The target was the chaperone modulatory protein CbpM of Escherichia coli O1:K1 / APEC: MANVTVTFTITEFCLHTGISEEELNEIVGLGVVEPSEIQETTWVFDDHAAIVVQRAVRLRHELALDWPGIAVALTLMDDIAHLKQENRLLRQRLSRFVAHP

The starting design was a 90-residue minibinder: SLDLEFMGRRSLEALLPARRFFAGNLDLAEFLVRLFGVTDPEEIRTLAEIMARHAEDLADRIEYFLRNPGPNGQDPTPLELAYYRRRARR

Predicted structure:
């Protein structure tokens, strides 16, 4: 089955997420998102990047942070998400050897 | 996550004020943990404390790479930096 990937040009991405092109350049440089395709001067972004940026925009407004602050916040949140997933997987492995009451 | 090794100096310098924002600010850390949907108060507190420690570690790493620039210590464009990050992960 062919997978359909929704992609955005820079202009479409900025319109969709509500950020300026200058903001996009800043947050790519901070590692908040990265383009899915880089050819010469053309950036293409996918749906995942759009979801990340839309969440970041909401968080920025809620916390009144600048983009560097948001980059740090997102990094810390990813760390916590990783820790929670590791814990869940370890519990699943242990539960395989324990009879349920 | 932040690939500090591949960041230019201007981006690292922009991150310096942000490091203080999370150090010692457990209210902010708890807010971020609640966004994951965590509801158990003890778990929220534990994860927030871990987040605060990670923020302190991140601050130390930012200062380290400002003193010890990585391979992109000259300010590459954001597009170039994204390209290097992608290739480095392969």
């Amino acid at each position: 089955m062919a997978n359909v990937t929704v992609t955005f040009t820079i202009t479409e991405f900025c319109l969709h997420t509500g950020i300026s092109e200058e903001e996009l350049n800043e947050i790519v440089g901070l590692g908040v998102v990265e383009p899915s395709e880089i050819q010469e001067t053309t950036w293409v972004f996918d749906d995942h990047a759009a979801i990340v940026v839309q969440r970041a925009v909401r968080l920025r407004h809620e916390l009144a942070l600048d983009w560097p602050g948001i980059a740090v916040a997102l990094t810390l949140m990813d760390d916590i998400a990783h820790l929670k997933q590791e814990n869940r997987l370890l519990r699943q492995r242990l539960s395989r050897f324990v009879a349920h009451p | 996550s932040l690939d500090l090794e591949f960041m230019g100096r201007r981006s690292l310098e922009a991150l310096l004020p942000a490091r203080r924002f999370f150090a010692g600010n457990l209210d902010l850390a708890e807010f971020l943990v609640r966004l994951f949907g965590v509801t158990d108060p003890e778990e929220i507190r534990t994860l927030a404390e871990i987040m605060a420690r990670h923020a302190e570690d991140l601050a130390d790493r930012i200062e380290y790479f400002l003193r010890n620039p990585g391979p992109n210590g000259q300010d590459p464009t954001p597009l170039e930096l994204a390209y290097y990050r992608r290739r480095a992960r392969r």

The site centred on a hydrophobic helical surface of CbpM, including Pro68, Val72, Leu76, Met77 and Ile80, covered by the binder's first three helices. The fourth helix reached target Glu34, Ile38 and Trp43. All structures and effects described here come from a structure prediction model, and real binding may differ. Each step mutated the best binder so far, the incumbent, and its mutations were carried forward only if the variant ranked higher.

Step 1 changed phenylalanine 31 to arginine and histidine 54 to arginine, and was predicted to strengthen binding slightly. In helix 2, Arg31 kept the contact with target Leu63 and added a hydrogen bond to the Glu62 backbone. In helix 3, Arg54 turned a hydrogen bond with target Asp79 into a salt bridge. Either could have helped, and both were retained.

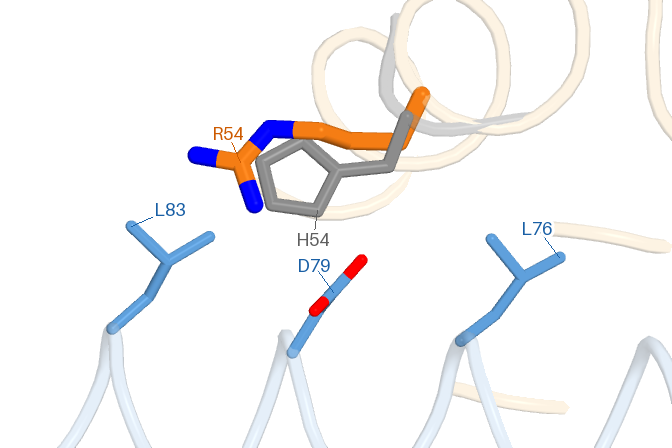
Histidine 54 to arginine, with the old side chain gray, the new one orange, and target Leu76, Asp79 and Leu83 blue. Each close-up shows one of several predicted models, with close polar atoms joined by dashes; the text goes by what most predictions agree on, which may be fewer bonds.

Step 2, glutamine 74 to arginine with leucine 79 to methionine, left predicted affinity about the same. Loop position 74 had no lasting contact in either form. In helix 4, Met79 added target Thr41 and Thr42 to Ile38 and Trp43, but binder Phe22 and Met51 lost some packing.

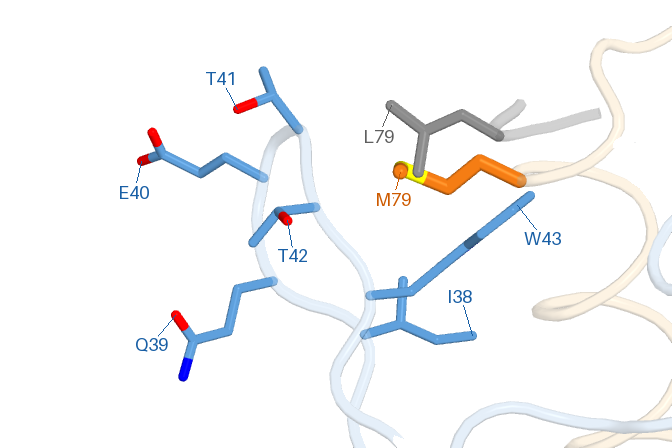
Leucine 79 to methionine, beside target Ile38, Thr41, Thr42 and Trp43.

Step 3 combined leucine 28 to tryptophan with leucine 79 to methionine and was inferior by the score. Leu28 had grazed target Leu63 and Leu65, whereas Trp28 lay against Leu76; Met79 traded target Ile38 for Thr42. Since Met79 had been tolerated in step 2, the bulky ring in helix 2 was the likelier cause.

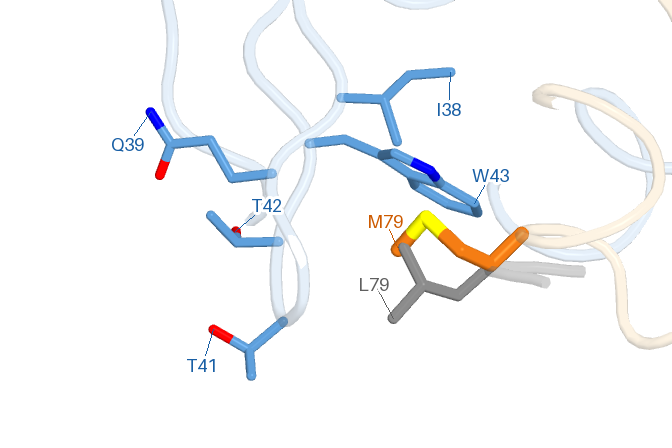
Leucine 79 to methionine, with target Ile38, Thr42 and Trp43.

In step 4, methionine 7 to isoleucine and leucine 15 to phenylalanine gave a variant predicted to bind far worse. Both original residues had rested on target Leu30, and Leu15 also on Pro68. The variant could not be placed reliably, leaving no new contacts to interpret.

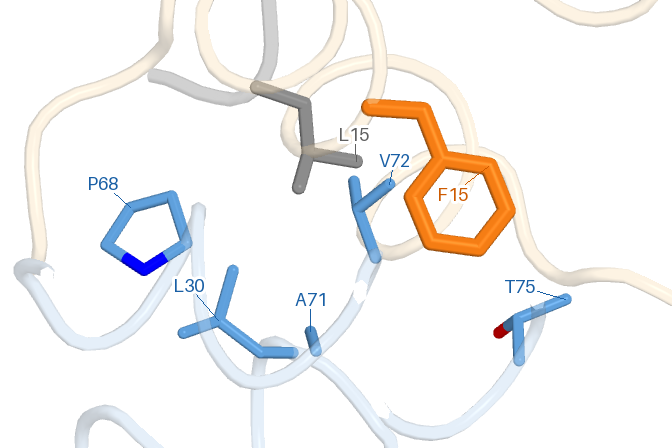
Leucine 15 to phenylalanine, with target Leu30, Pro68 and Val72.

Step 5 changed leucine 2 to methionine, phenylalanine 22 to valine and leucine 81 to serine, and was expected to enhance affinity. Leu2 had only brushed the target, whereas flexible Met2 settled against its Ala71, Val72 and Thr75. Val22 kept only target Leu76 from the ring's broad footprint, and position 81 had no stable contact before or after. The methionine's packing plausibly helped, although it was not isolated. All three entered the incumbent.

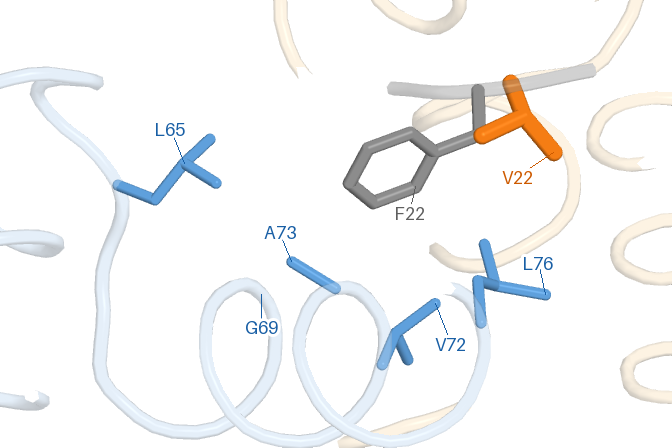
Phenylalanine 22 to valine, facing target Leu65, Val72, Ala73 and Leu76.

Step 6, leucine 15 to methionine, was predicted to weaken binding. This helix 1 residue kept target Leu30 and Pro68 and reached Ala71 and Val72, while binder Met2 lost Ala71 and Thr75. The two methionines may have competed for one patch.

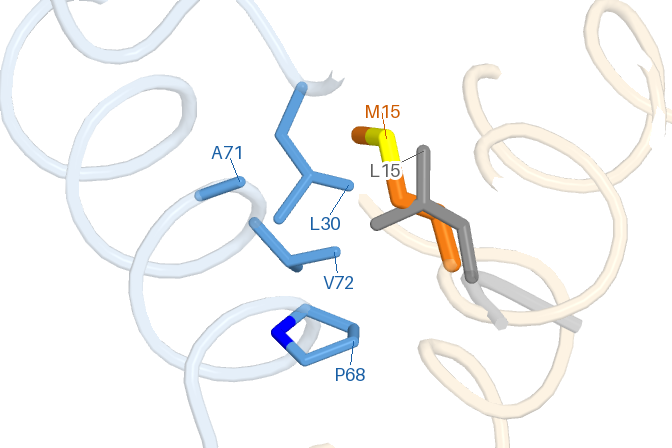
Leucine 15 to methionine, among target Leu30, Pro68, Ala71 and Val72.

Valine 38 to glutamine, in step 7, made little difference by the score. The loop valine had made no consistent contact, and the glutamine merely skimmed target Lys84, which lost its salt bridge to binder Glu43.

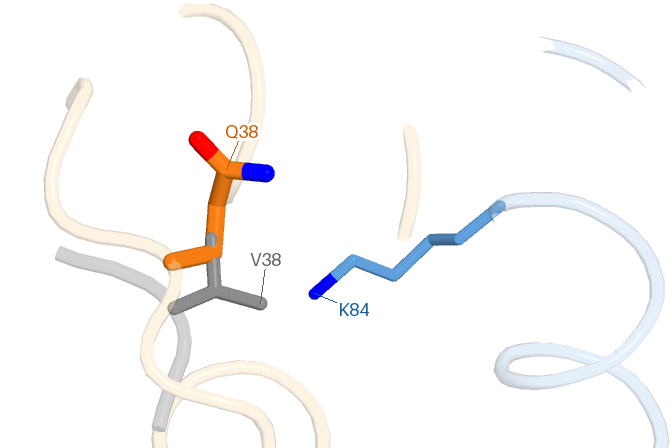
Valine 38 to glutamine, near target Lys84.

Step 8 introduced serine 11 to alanine, leucine 35 to glutamate and leucine 79 to isoleucine, with no clear change in expected affinity. Positions 11 and 79 kept their contacts. Residue 35 left target Leu63 for Leu59 and Met77 and paired with Arg58, but its charge lay near Glu62, which may have offset the gain.

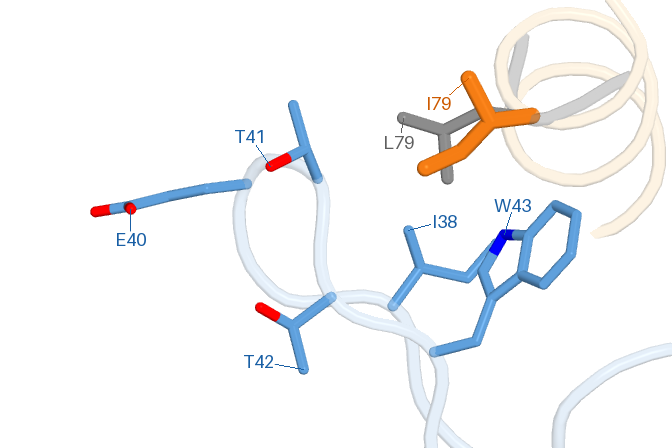
Leucine 79 to isoleucine, beside target Thr41 and Trp43.

Step 9 changed methionine 2 to leucine, serine 11 to glutamine and leucine 15 to alanine; the result was expected to be a much weaker binder. Leu2 met target Leu30 and Thr75 but gave up Ala71 and Val72, and Gln11 leaned on target Gly29. Ala15 lost the leucine's firm packing against target Leu30 and Pro68. Thinning the hydrophobic cover at neighbouring sites may have compounded the cost.

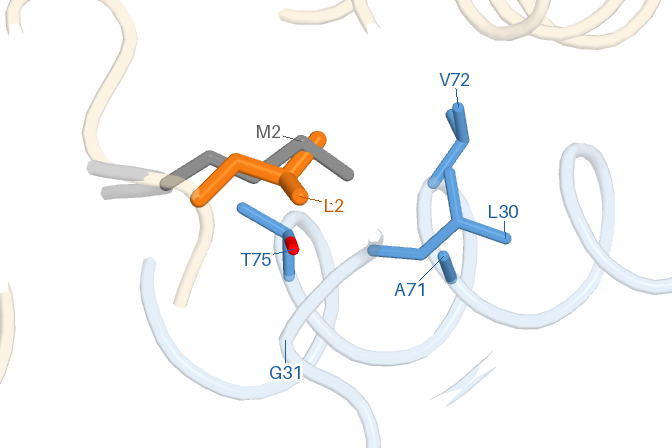
Methionine 2 to leucine, with target Leu30, Ala71, Val72 and Thr75.

In step 10, methionine 2 to threonine and glutamate 43 to aspartate were expected to reduce affinity. Thr2 made only glancing contacts where methionine had packed, and Asp43 in helix 3 lost the salt bridge to target Lys84. Both side chains were probably too short to reach their former partners well.

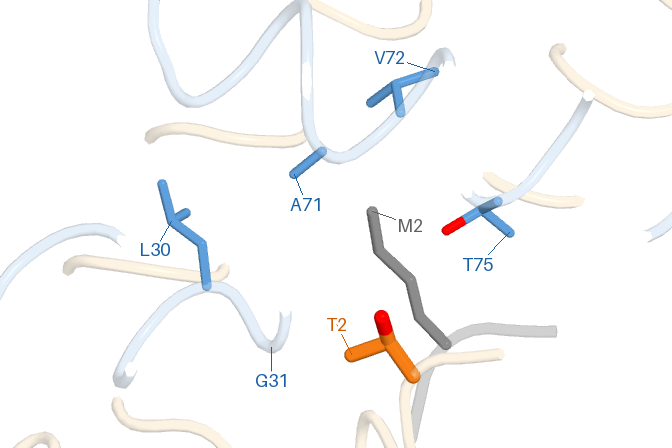
Methionine 2 to threonine, with target Leu30, Gly31 and Thr75.

Step 11, isoleucine 50 to histidine, was level with the incumbent by the score. This helix 3 side chain shifted from target Ile80 to Leu83, apparently an even exchange.

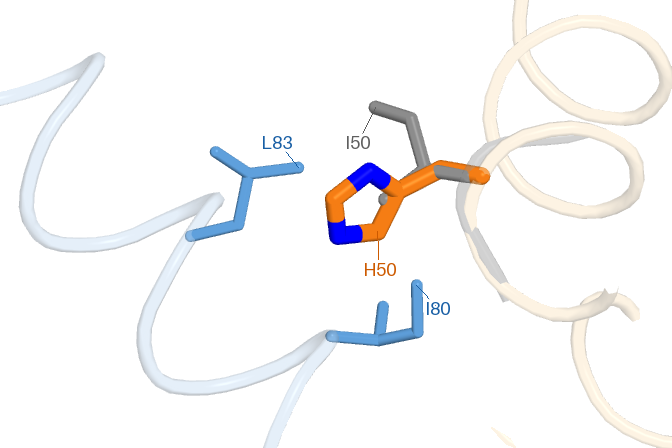
Isoleucine 50 to histidine, near target Ile80 and Leu83.

With valine 22 to methionine and methionine 51 to leucine, the step 12 variant was predicted to bind worse. Met22 touched target Leu76 more loosely than valine had, while Leu51 kept target Leu76, Met77 and Ile80. Binder Ala55 also lost Leu76, suggesting a poorer fit there from either mutation.

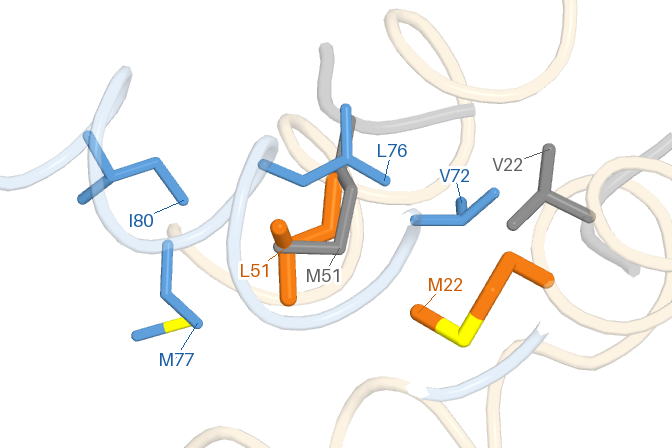
Methionine 51 to leucine and valine 22 to methionine, against target Val72, Leu76, Met77 and Ile80.

Step 13 changed aspartate 3 to glutamate, serine 11 to aspartate and leucine 35 to alanine, and predicted binding hardly moved. Position 3 remained without a steady partner. Asp11 drew closer to target Leu30, perhaps balancing the small Ala35's looser contact with target Leu63.

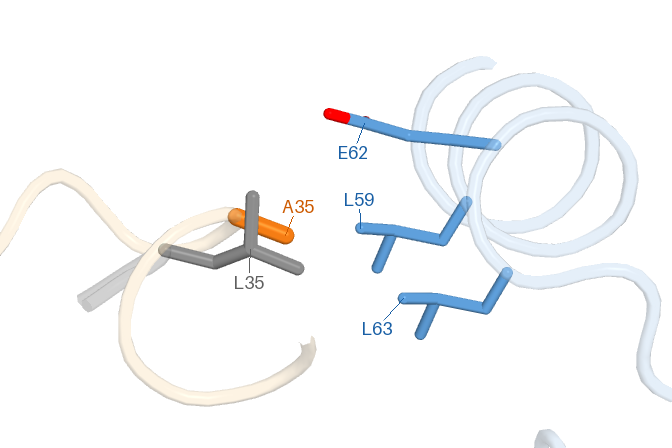
Leucine 35 to alanine, near target Leu59, Glu62 and Leu63.

Step 14, arginine 19 to alanine, was superior by the score and became the incumbent. The helix 1 arginine had lacked a stable partner, and alanine only grazed target Val72. Elsewhere, binder Ser11 gained a hydrogen bond to the target's Gly29 backbone, and binder Ile50 reached Leu83. Removing a long, charged side chain beside a hydrophobic surface may have let the helix seat better.

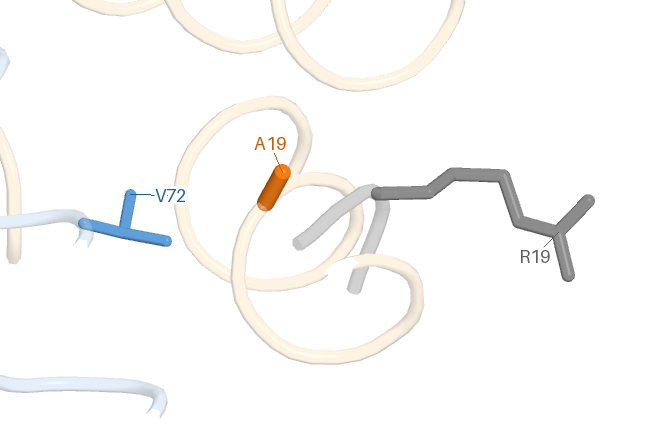
Arginine 19 to alanine near target Val72, with the old binder laid onto the new pose.

Methionine 2 to isoleucine, in step 15, left expected affinity essentially unchanged. Both residues packed against target Ala71 and Thr75, suggesting that a branched hydrophobic side chain could also serve here.

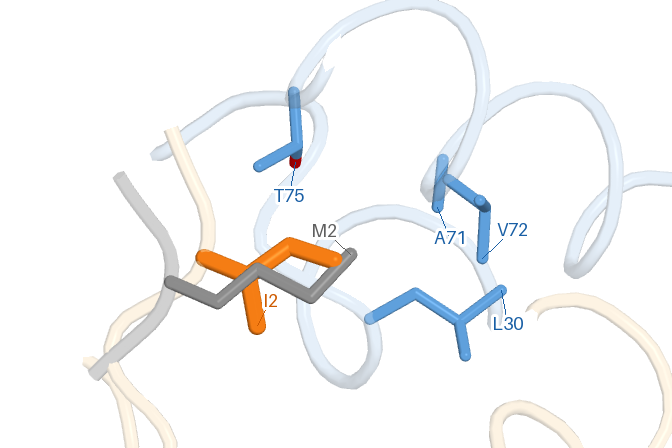
Methionine 2 to isoleucine, beside target Ala71 and Thr75.

Step 16 combined serine 11 to glutamine, leucine 79 to alanine and arginine 86 to leucine, and was comparable by the score. Ala79 nearly lost target Trp43. Gln11 and Leu86 exchanged hydrogen bonds to the target backbone for packing, against its Gly29 and Leu30 and its Ser36 to Ile38 stretch, respectively.

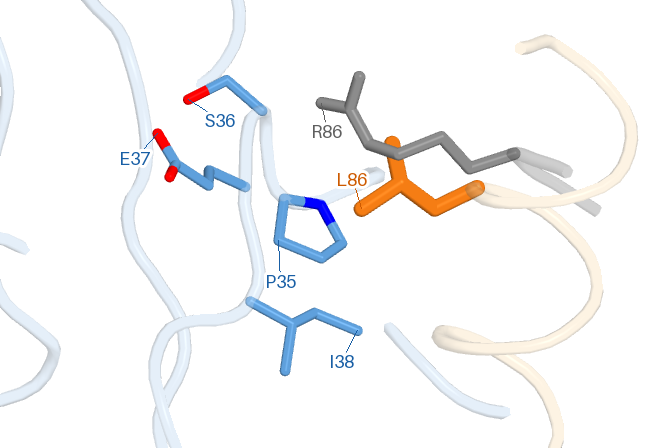
Arginine 86 to leucine, along target Pro35, Ser36, Glu37 and Ile38.

In step 17, leucine 15 to alanine and arginine 86 to leucine gave a variant predicted to bind about as well. Ala15 kept only light contact with target Leu30 and Pro68, while Leu86 replaced hydrogen bonds with packing against target Glu37 and Ile38. The effect of alanine at 15, also present in step 9, thus seemed to depend on the surrounding sequence.

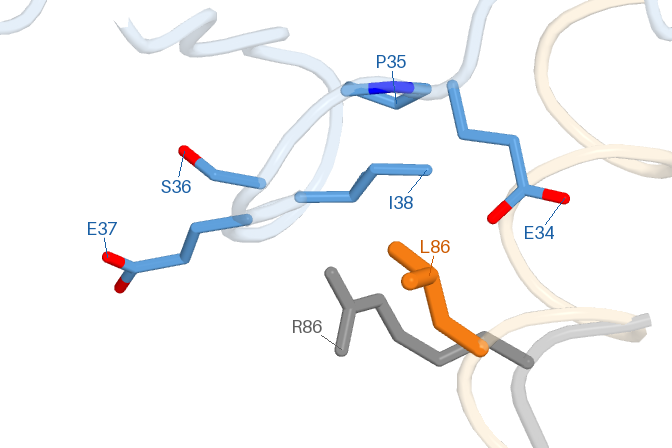
Arginine 86 to leucine, beside target Glu34 through Ile38.

Step 18, serine 11 to aspartate with valine 22 to phenylalanine, was roughly neutral by the score. Asp11 lay against target Gly29 and Leu30 without the serine's hydrogen bond. Phe22 added target Leu65 and Ala73, but binder Leu35 and Phe36 lost Met77, possibly cancelling the benefit.

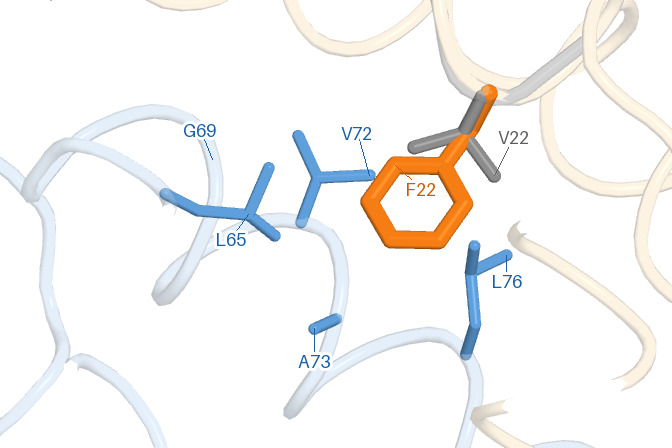
Valine 22 to phenylalanine, facing target Leu65, Val72, Ala73 and Leu76.

The best design was the incumbent from step 14, predicted to bind far better than the start and differing from it by Met2, Ala19, Val22, Arg31, Arg54 and Ser81: SMDLEFMGRRSLEALLPAARFVAGNLDLAERLVRLFGVTDPEEIRTLAEIMARRAEDLADRIEYFLRNPGPNGQDPTPLESAYYRRRARR

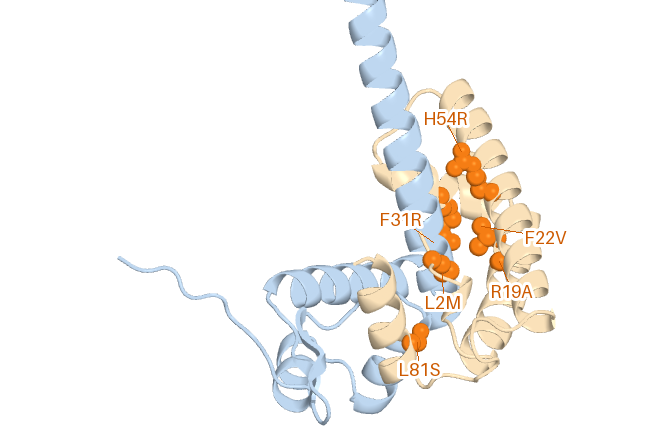
The final complex, with the target pale blue, the binder pale orange and side chains that differ from the start as orange spheres.

Against CbpM, the predictions favored a broad, closely fitted hydrophobic face. Methionine or isoleucine at binder position 2 covered target Ala71 and Thr75, while binder Met7 and Leu15 covered the patch at Leu30 and Pro68. Binder Val22, Leu32, Phe36, Leu47 and Met51 lined the target helix from Val72 to Ala81, and small, neutral alanine was preferred to arginine at 19. Polar side chains suited the rim: binder Glu43 met target Lys84, binder Arg85 and Arg89 met target Glu34, and binder Ser11, Arg31 and Arg86 hydrogen-bonded to the target backbone. Positions 11, 35, 50, 79 and 86 accepted alternatives in at least some combinations.

The predictions disfavored methionine at 15. Less certainly, because other mutations accompanied them, they also disfavored phenylalanine at 15, tryptophan at 28, shortening positions 2 and 43 together, trimming positions 2 and 15 together, and pairing Met22 with Leu51. A side chain that reached more of the target often brought no predicted gain when other binder residues lost their hold.